The starting design was an antibody Fv modelled against a PAAR domain-containing protein from Pluralibacter gergoviae, gripping it mainly through CDR-H2, CDR-L1 and CDR-L3. Structures and effects on binding alike were computed, and none was measured.

The target sequence: MPAIICLGDVTTHGGEIVSVSSTMFIDGIQVALIGDIVSCPIHGSNKIIEGAISTQENGMAVVVENCLTECGSKVISLQHHALVEE

The starting Fv: VH: EVKLEESGGGLVQPGGSMKLSCATSGFDFDKFRMDWVRQSPEKGLEWVAEILKVRNVVATYYAESVKGRFTISRDDSKRRVYLQMNTLRAEDTGIYYCTGRGMSHGALIYWGQGTLVTVSA VL: DVVMTQTPLSLPVSLGNQASISCRSSQSFLKGLANNIVHWYLQKPGQSPKLLIYKISERFSGVPDRFSGSGSGTDFTLKISRVEAEDLGVYFCSQEYGDEATFGSGTKLEIK

Backbone model:
């Protein structure tokens, strides 16, 4: 089960999710949806283009680990990797 | 001077296992995405696997042709990258290069000299 | 699964002449984003590949200005304005969308 992505999580390009639109929180951190914004040091600001079909808010899928962005990066969860290892 | 030196290649039978090692020096290993790329006459250059570390999270990625059979790993204290190869097939034969990608553009900046893996009955 | 198709596979050239190598991707890359994922490598005889051009048109450190890259969409080109003996070898284009690099089959540049 892939980890849910939240504000401040990172990408394979060294980027970061910087703007999110959901009203859902995990451990006090907003959950990312399709269309939310990453800041990529290689490619600039761009959108997350994939999400989990099964979980939506207002028709926008929740983003999970390894979902793609417009620039081809993959999103990585900082929190759920740490939680799983504990 | 940047150096990447692969080792561990050789002859192996189909279904066998082999572990490749890459010793690195001369660059900031902790800041680089590390990849294995292989080369054969039949398929040319073929990306195999990548390992990167972002804020203490290790992420690994594999080509579909090797997923479930190969495992990439790294030892940051020794500045080494490894590729464990299981259930080897004839089509895995080739020269295996250890490579490094910079964070600023993603291109494969550093290449080792390669180690030959031959999978033959 | 992006395929990068190079033409020609073999390119005999006289020293001092221009060479042009074409690379076509099976998928169209988004406009400005495509400029950041296409690269070129040179593998000289007996050596491993080395980075030549990155981000379509940026020369890597130490690469002479007779090398130039261009392209957009699905079509990318590497040009060598005046071929020298040290330029001989196999040229590969690549792309890395989704961080899963794929390479063209290579173009062997050789003396005519």

Numbering is sequential along each chain. H: and L: mark the binder's heavy and light chains, and unprefixed residues are the target's.

In CDR-H2, H:Leu52 lay against Thr12, H:Val54 against Val10, and H:Val57 against Leu78 and His81. H:Arg55 covered Val10 and Leu78 and formed a salt bridge with Glu16. Framework H:Tyr61 met Thr12 and Lys74 and hydrogen-bonded to Asn66. In CDR-L1, L:Leu33 touched His43, Glu70 and Cys71, with L:Asn36 also against His43. In CDR-L3, L:Tyr97 and L:Gly98 bonded to the backbone at Thr69 and Gly72 respectively, L:Asp99 bonded to Thr12 and His13, and L:Glu100 paired with Lys74. Each variant was built on, and compared with, the best design so far, the incumbent.

With H:Val54 to Thr in CDR-H2, the binder was predicted to fall far below the incumbent. The valine had rested on Val10, and the variant could not be placed with confidence. Threonine has nearly the same shape but trades a methyl for a hydroxyl, so this spot probably needed a fully nonpolar partner.

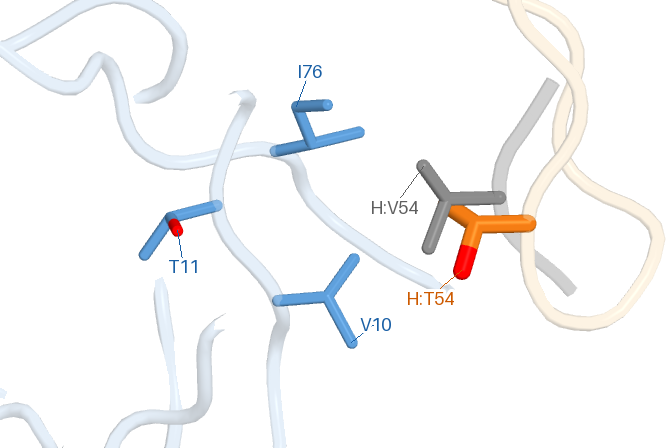
H:Val54 to Thr near Val10, Thr11 and Ile76, with the old side chain gray, the new one orange and target residues blue. Only one of the repeated predictions is pictured each time, with dashes for its possible hydrogen bonds; only those that persist from model to model count as bonds in the text.

In the model, H:Gly106 to Glu in CDR-H3 with L:Gly98 to Ser in CDR-L3 left the binder better at binding. H:Gly106 had only grazed Ile42, whereas the glutamate lay against both Ile42 and His43. The serine kept the backbone hydrogen bond with Gly72, and H:Tyr61 gained packing against Asn66. The glutamate's reach is a plausible explanation, but neither mutation was tested alone. Both entered the incumbent.

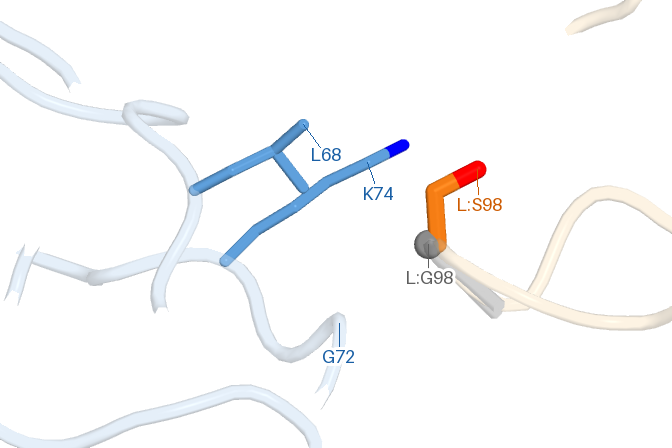
L:Gly98 to Ser beside Leu68, Gly72 and Lys74.

Combining H:Leu52 to Ile and H:Arg55 to Gly, both in CDR-H2, made for a looser predicted partner. Isoleucine still touched Thr12, but glycine gave up the arginine's contacts with Val10, Leu78 and Glu16. Arginine offers a long hydrocarbon stem as well as a charge, and losing both seems the likelier cost. The incumbent stayed.

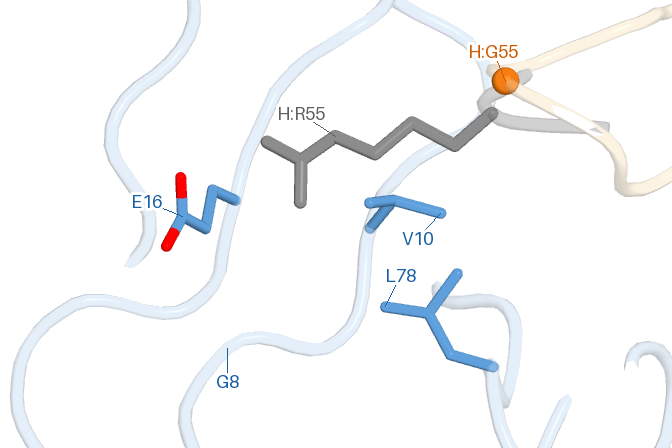
H:Arg55 to Gly near Val10, Glu16 and Leu78.

A variant carrying H:Leu52 to Phe and H:Arg55 to Glu was predicted to underperform badly and was dropped. No reliable pose emerged. The ring may have crowded Thr12, and the glutamate would have put a negative charge where arginine had paired with Glu16. Either could have been enough.

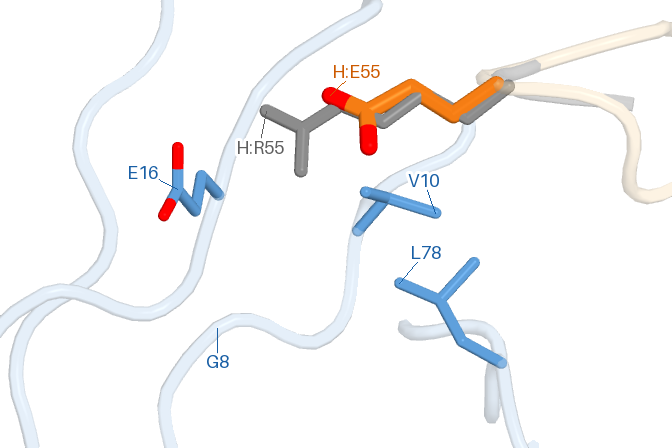
H:Arg55 to Glu near Val10, Glu16 and Leu78.

L:Leu33 to Val in CDR-L1 appeared to leave modelled binding no better or worse. Valine reached His43 and Cys71 just as leucine had, suggesting that a shorter nonpolar side chain sufficed. The incumbent kept leucine.

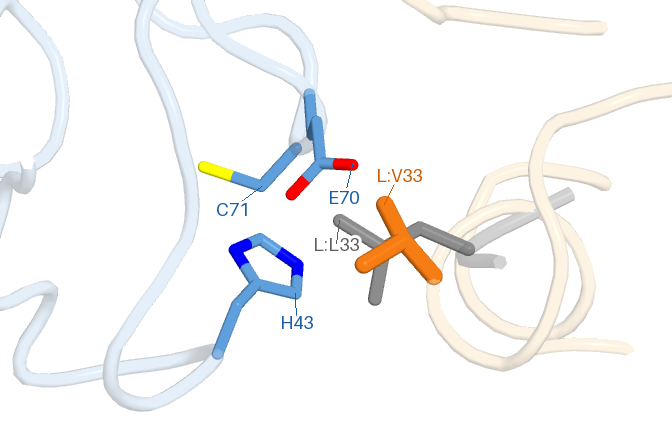
L:Leu33 to Val beside His43, Glu70 and Cys71.

Given H:Leu52 to Ile and H:Asn56 to Asp in CDR-H2, the target was expected to find an essentially unchanged partner. Isoleucine preserved the Thr12 contact, while position 56 went from brushing Glu85 to brushing Ala82 and Leu83. Neither was kept, but the apparent tolerance of isoleucine pointed to H:Arg55 to Gly as the cause of the earlier loss.

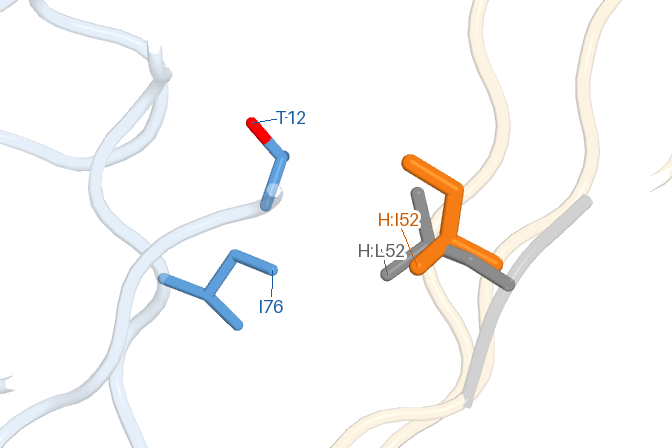
H:Leu52 to Ile near Thr12 and Ile76.

With L:Leu33 to Asp in CDR-L1 and L:Tyr97 to Arg in CDR-L3, the prediction dropped far below the incumbent. Leucine had covered His43 and Cys71, while tyrosine had bonded to the Thr69 and Glu70 backbone and lain across Glu70, Cys71 and Gly72. The variant had no trustworthy pose and was discarded. Charges may have suited this patch poorly, with the aspartate also close to acidic Glu70.

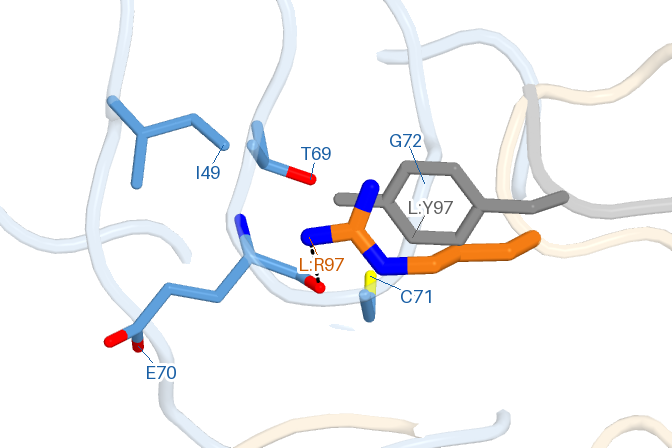
L:Tyr97 to Arg near Ile49, Thr69, Glu70, Cys71 and Gly72.

H:Asn56 to Tyr in CDR-H2, together with L:Leu33 to Val, improved modelled binding. Where asparagine had scarcely reached Glu85, tyrosine lay against Leu78 and Ala82 and hydrogen-bonded to the Leu78 backbone. Valine kept His43 and Cys71, and H:Met103 picked up His13. Since the valine had been neutral alone, the tyrosine probably supplied the gain, its large ring covering nonpolar surface that asparagine had missed. Both were carried forward.

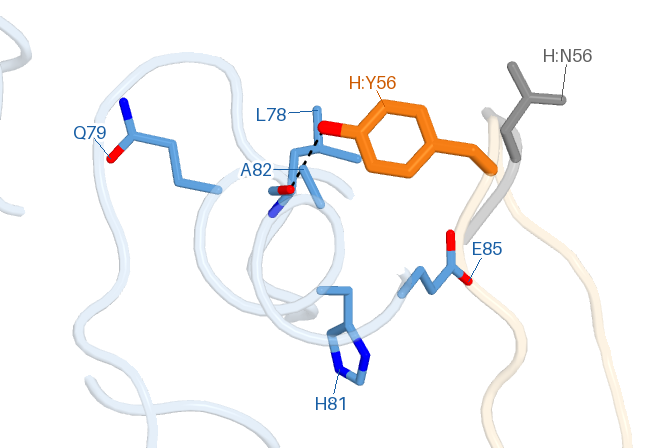
H:Asn56 to Tyr near Leu78, His81, Ala82 and Glu85.

Putting in H:Leu52 to Val in CDR-H2 and L:Ser98 to Leu in CDR-L3 gave a much looser predicted partner, which was set aside. The old residues had contacted Thr12 and Gly72, and the new complex was too uncertain to interpret. Valine may have fallen short of Thr12, or leucine may have been too bulky where the two backbones met.

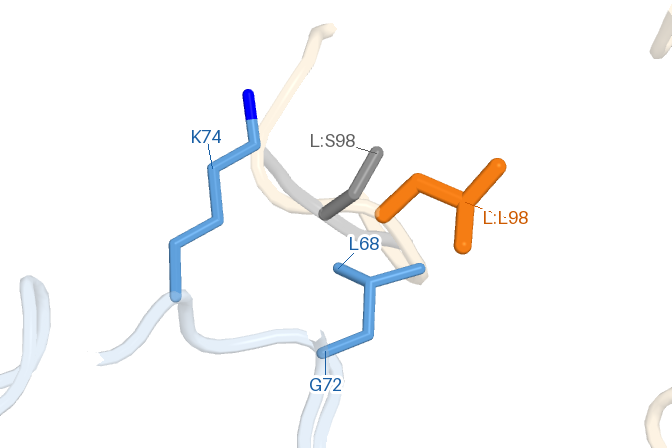
L:Ser98 to Leu near Leu68, Gly72 and Lys74.

The pairing of H:Tyr56 to Lys and L:Tyr97 to Arg was predicted to trail the incumbent by a wide margin. The pose shifted: lysine left Leu78 for Val84 and Glu86, and arginine abandoned Thr69, Cys71 and Gly72 for a salt bridge with Glu50. H:Arg55 lost Leu78, H:Val57 lost Ile76, and H:Arg33 ended up near the like-charged Lys74. The new polar contacts apparently could not replace the fit of the rings, so both tyrosines stayed.

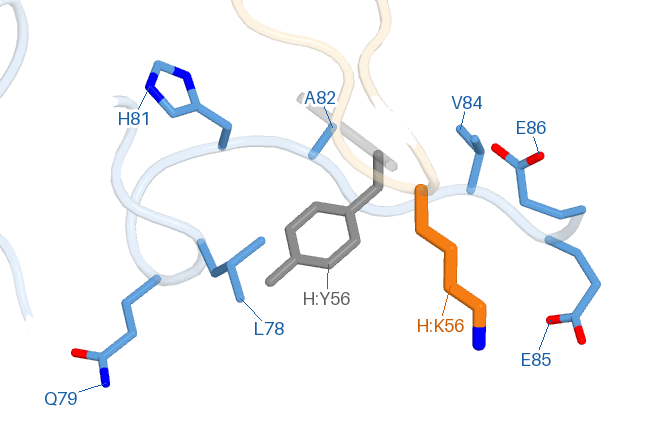
H:Tyr56 to Lys near Leu78, Ala82, Val84 and Glu86.

In the model, L:Gly32 to Pro in CDR-L1 made little difference to binding. Neither residue steadily touched the target, although neighbouring L:Val33 gained contact with Glu70. The loop seemed to tolerate a stiffer backbone without profiting from it, and glycine remained.

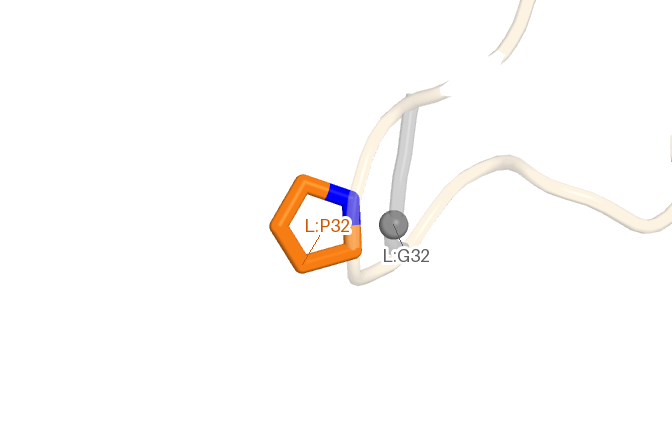
L:Gly32 to Pro, with no target residue close enough to draw.

With H:Arg33 to Thr in CDR-H1 and L:Tyr97 to Asp, the target was expected to find a far looser partner. Threonine lost the arginine's hydrogen bond to the Thr12 backbone. Aspartate merely skimmed Leu68 and Gly72, giving up the tyrosine's bond to Thr69 and its cover of Cys71. H:Met103 gained Ile42, but L:Asp99 lost its bond to His13. Both replacements were probably too short, and neither was adopted.

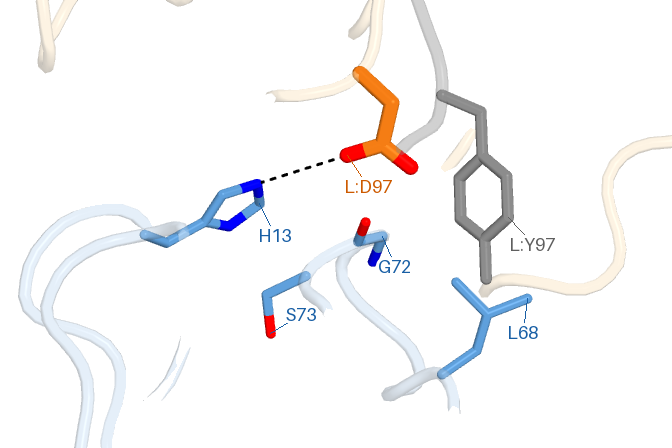
L:Tyr97 to Asp near His13, Leu68, Gly72 and Ser73, with the old binder laid onto the new pose.

A binder with H:Arg55 to Ile in CDR-H2 and H:Met103 to Tyr in CDR-H3 was predicted to underperform the incumbent. By this point the arginine's contacts were Val10 and Leu78, without the salt bridge, and isoleucine retained only Leu78. Tyrosine lost the methionine's contact with His13 and hardly reached Ile42. Long, flexible side chains may have fitted both spots better, and the originals were kept.

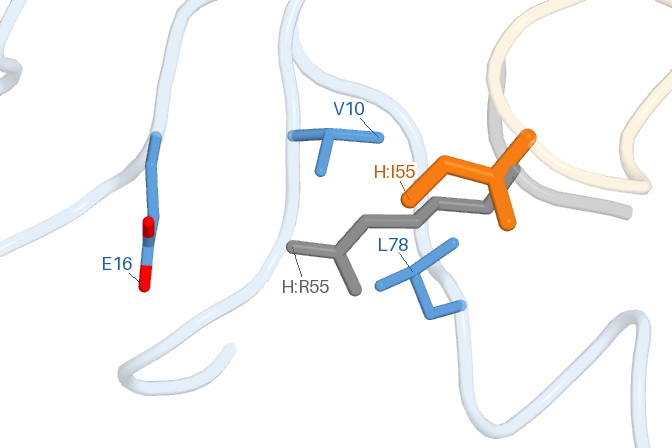
H:Arg55 to Ile near Val10, Glu16 and Leu78.

H:Val57 to Gly in CDR-H2 plus H:Ser104 to Asp in CDR-H3 left modelled binding much worse, and the incumbent stood. The model found no convincing placement. Valine had sat against Ile76 and His81, whereas serine had made no lasting contact. Lost nonpolar packing is the simpler explanation, though the added charge could also have contributed.

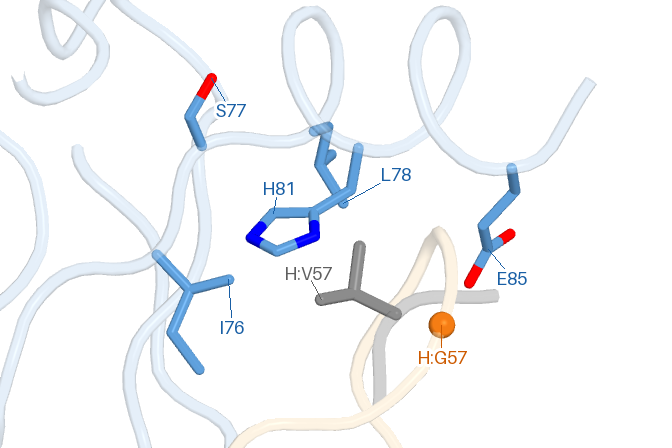
H:Val57 to Gly near Ile76, Leu78 and His81, with the variant laid onto the earlier design's pose.

Introducing H:Leu52 to Gln and H:Glu106 to Asp made the predicted partnership far weaker. Glutamine stayed against Thr12 and even added a hydrogen bond to its backbone. Aspartate, one carbon shorter than glutamate, lost the packing on Ile42 and His43 and the hydrogen bond to His43. H:Arg55 also lost Val10, H:Tyr61 its packing on Asn66, and H:Met103 lost His13. Charge alone seemed insufficient at position 106, although the polar glutamine might have shared the blame. Neither was retained.

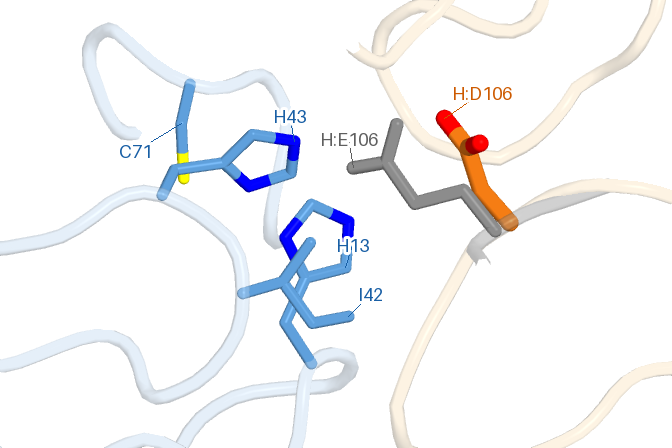
H:Glu106 to Asp near His13, Ile42, His43 and Cys71.

With L:Val33 to Thr and L:Ser98 to Asp, the binder was predicted to do much worse than the incumbent and was passed over. Threonine slipped off His43 and Cys71 and just grazed Glu70. Aspartate touched Leu68 but lost the backbone bond with Gly72. L:Tyr97 lost its bond to Thr69, while L:Asp99 gained one to Thr12. The added polarity may have pulled both light-chain loops out of register.

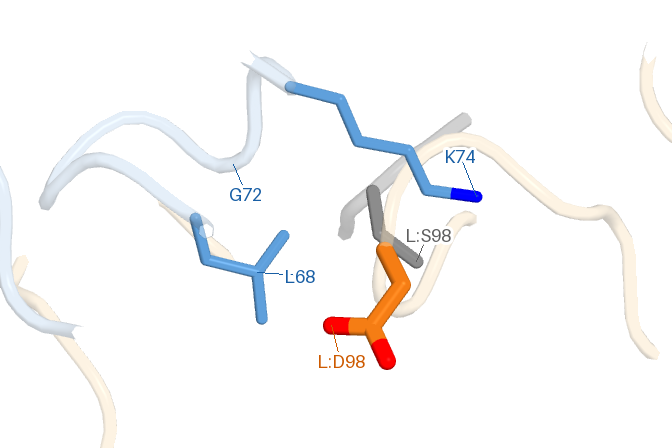
L:Ser98 to Asp beside Leu68, Gly72 and Lys74.

In the model, H:Arg33 to His in CDR-H1 left the binder better at binding. Histidine kept the hydrogen bond to the Thr12 backbone and also packed against that residue, so a compact ring may have fitted more closely. H:Met103 moved from His13 to Ile42, H:Glu106 lost its packing on His43, and L:Asp99 lost its bond to His13, so the contacts only partly explain the gain. This variant became the incumbent.

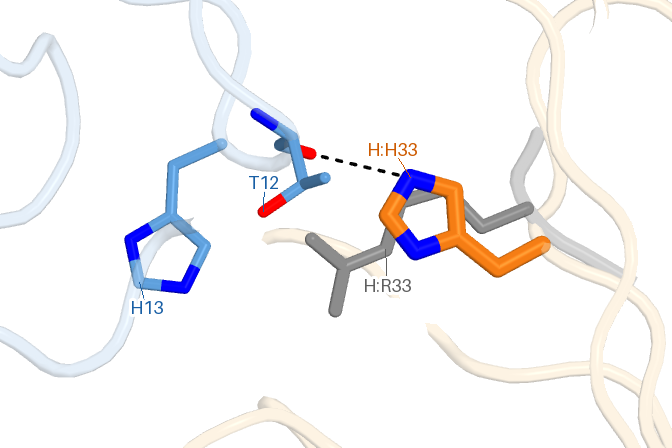
H:Arg33 to His beside Thr12 and His13.

That design was the best overall, predicted to bind far better than the start and with a confidently modelled interface. It carried H:Arg33 to His, H:Asn56 to Tyr, H:Gly106 to Glu, L:Leu33 to Val and L:Gly98 to Ser.

Its sequence: VH: EVKLEESGGGLVQPGGSMKLSCATSGFDFDKFHMDWVRQSPEKGLEWVAEILKVRYVVATYYAESVKGRFTISRDDSKRRVYLQMNTLRAEDTGIYYCTGRGMSHEALIYWGQGTLVTVSA VL: DVVMTQTPLSLPVSLGNQASISCRSSQSFLKGVANNIVHWYLQKPGQSPKLLIYKISERFSGVPDRFSGSGSGTDFTLKISRVEAEDLGVYFCSQEYSDEATFGSGTKLEIK

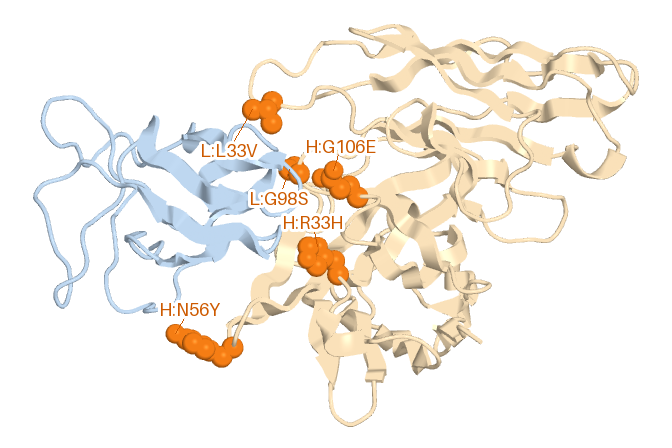
The final complex, with the target pale blue, the binder pale orange and side chains that differ from the start as orange spheres.

For this target, the predictions favored nonpolar cover of Val10, Ile76 and Leu78, supplied by valines at H:54 and H:57, the long arginine at H:55, and a tyrosine at H:56 that also bonded to the backbone. Around Thr12 they favored histidine at H:33 and leucine or isoleucine at H:52. Toward Ile42 and His43 they favored reach, with methionine at H:103 and glutamate at H:106. The stretch from Thr69 to Gly72 was best served by tyrosine at L:97, leucine or valine at L:33, and a small residue at L:98. H:Tyr61 against Asn66 and L:Glu100 against Lys74 remained in the final interface but were never varied.

The predictions disfavored a hydroxyl at H:54. With less certainty, because the mutations came in pairs, they also argued against shortening H:55, H:57 or H:106, charges in place of the tyrosines at H:56 and L:97, polar residues at L:33, and bulk or charge at L:98.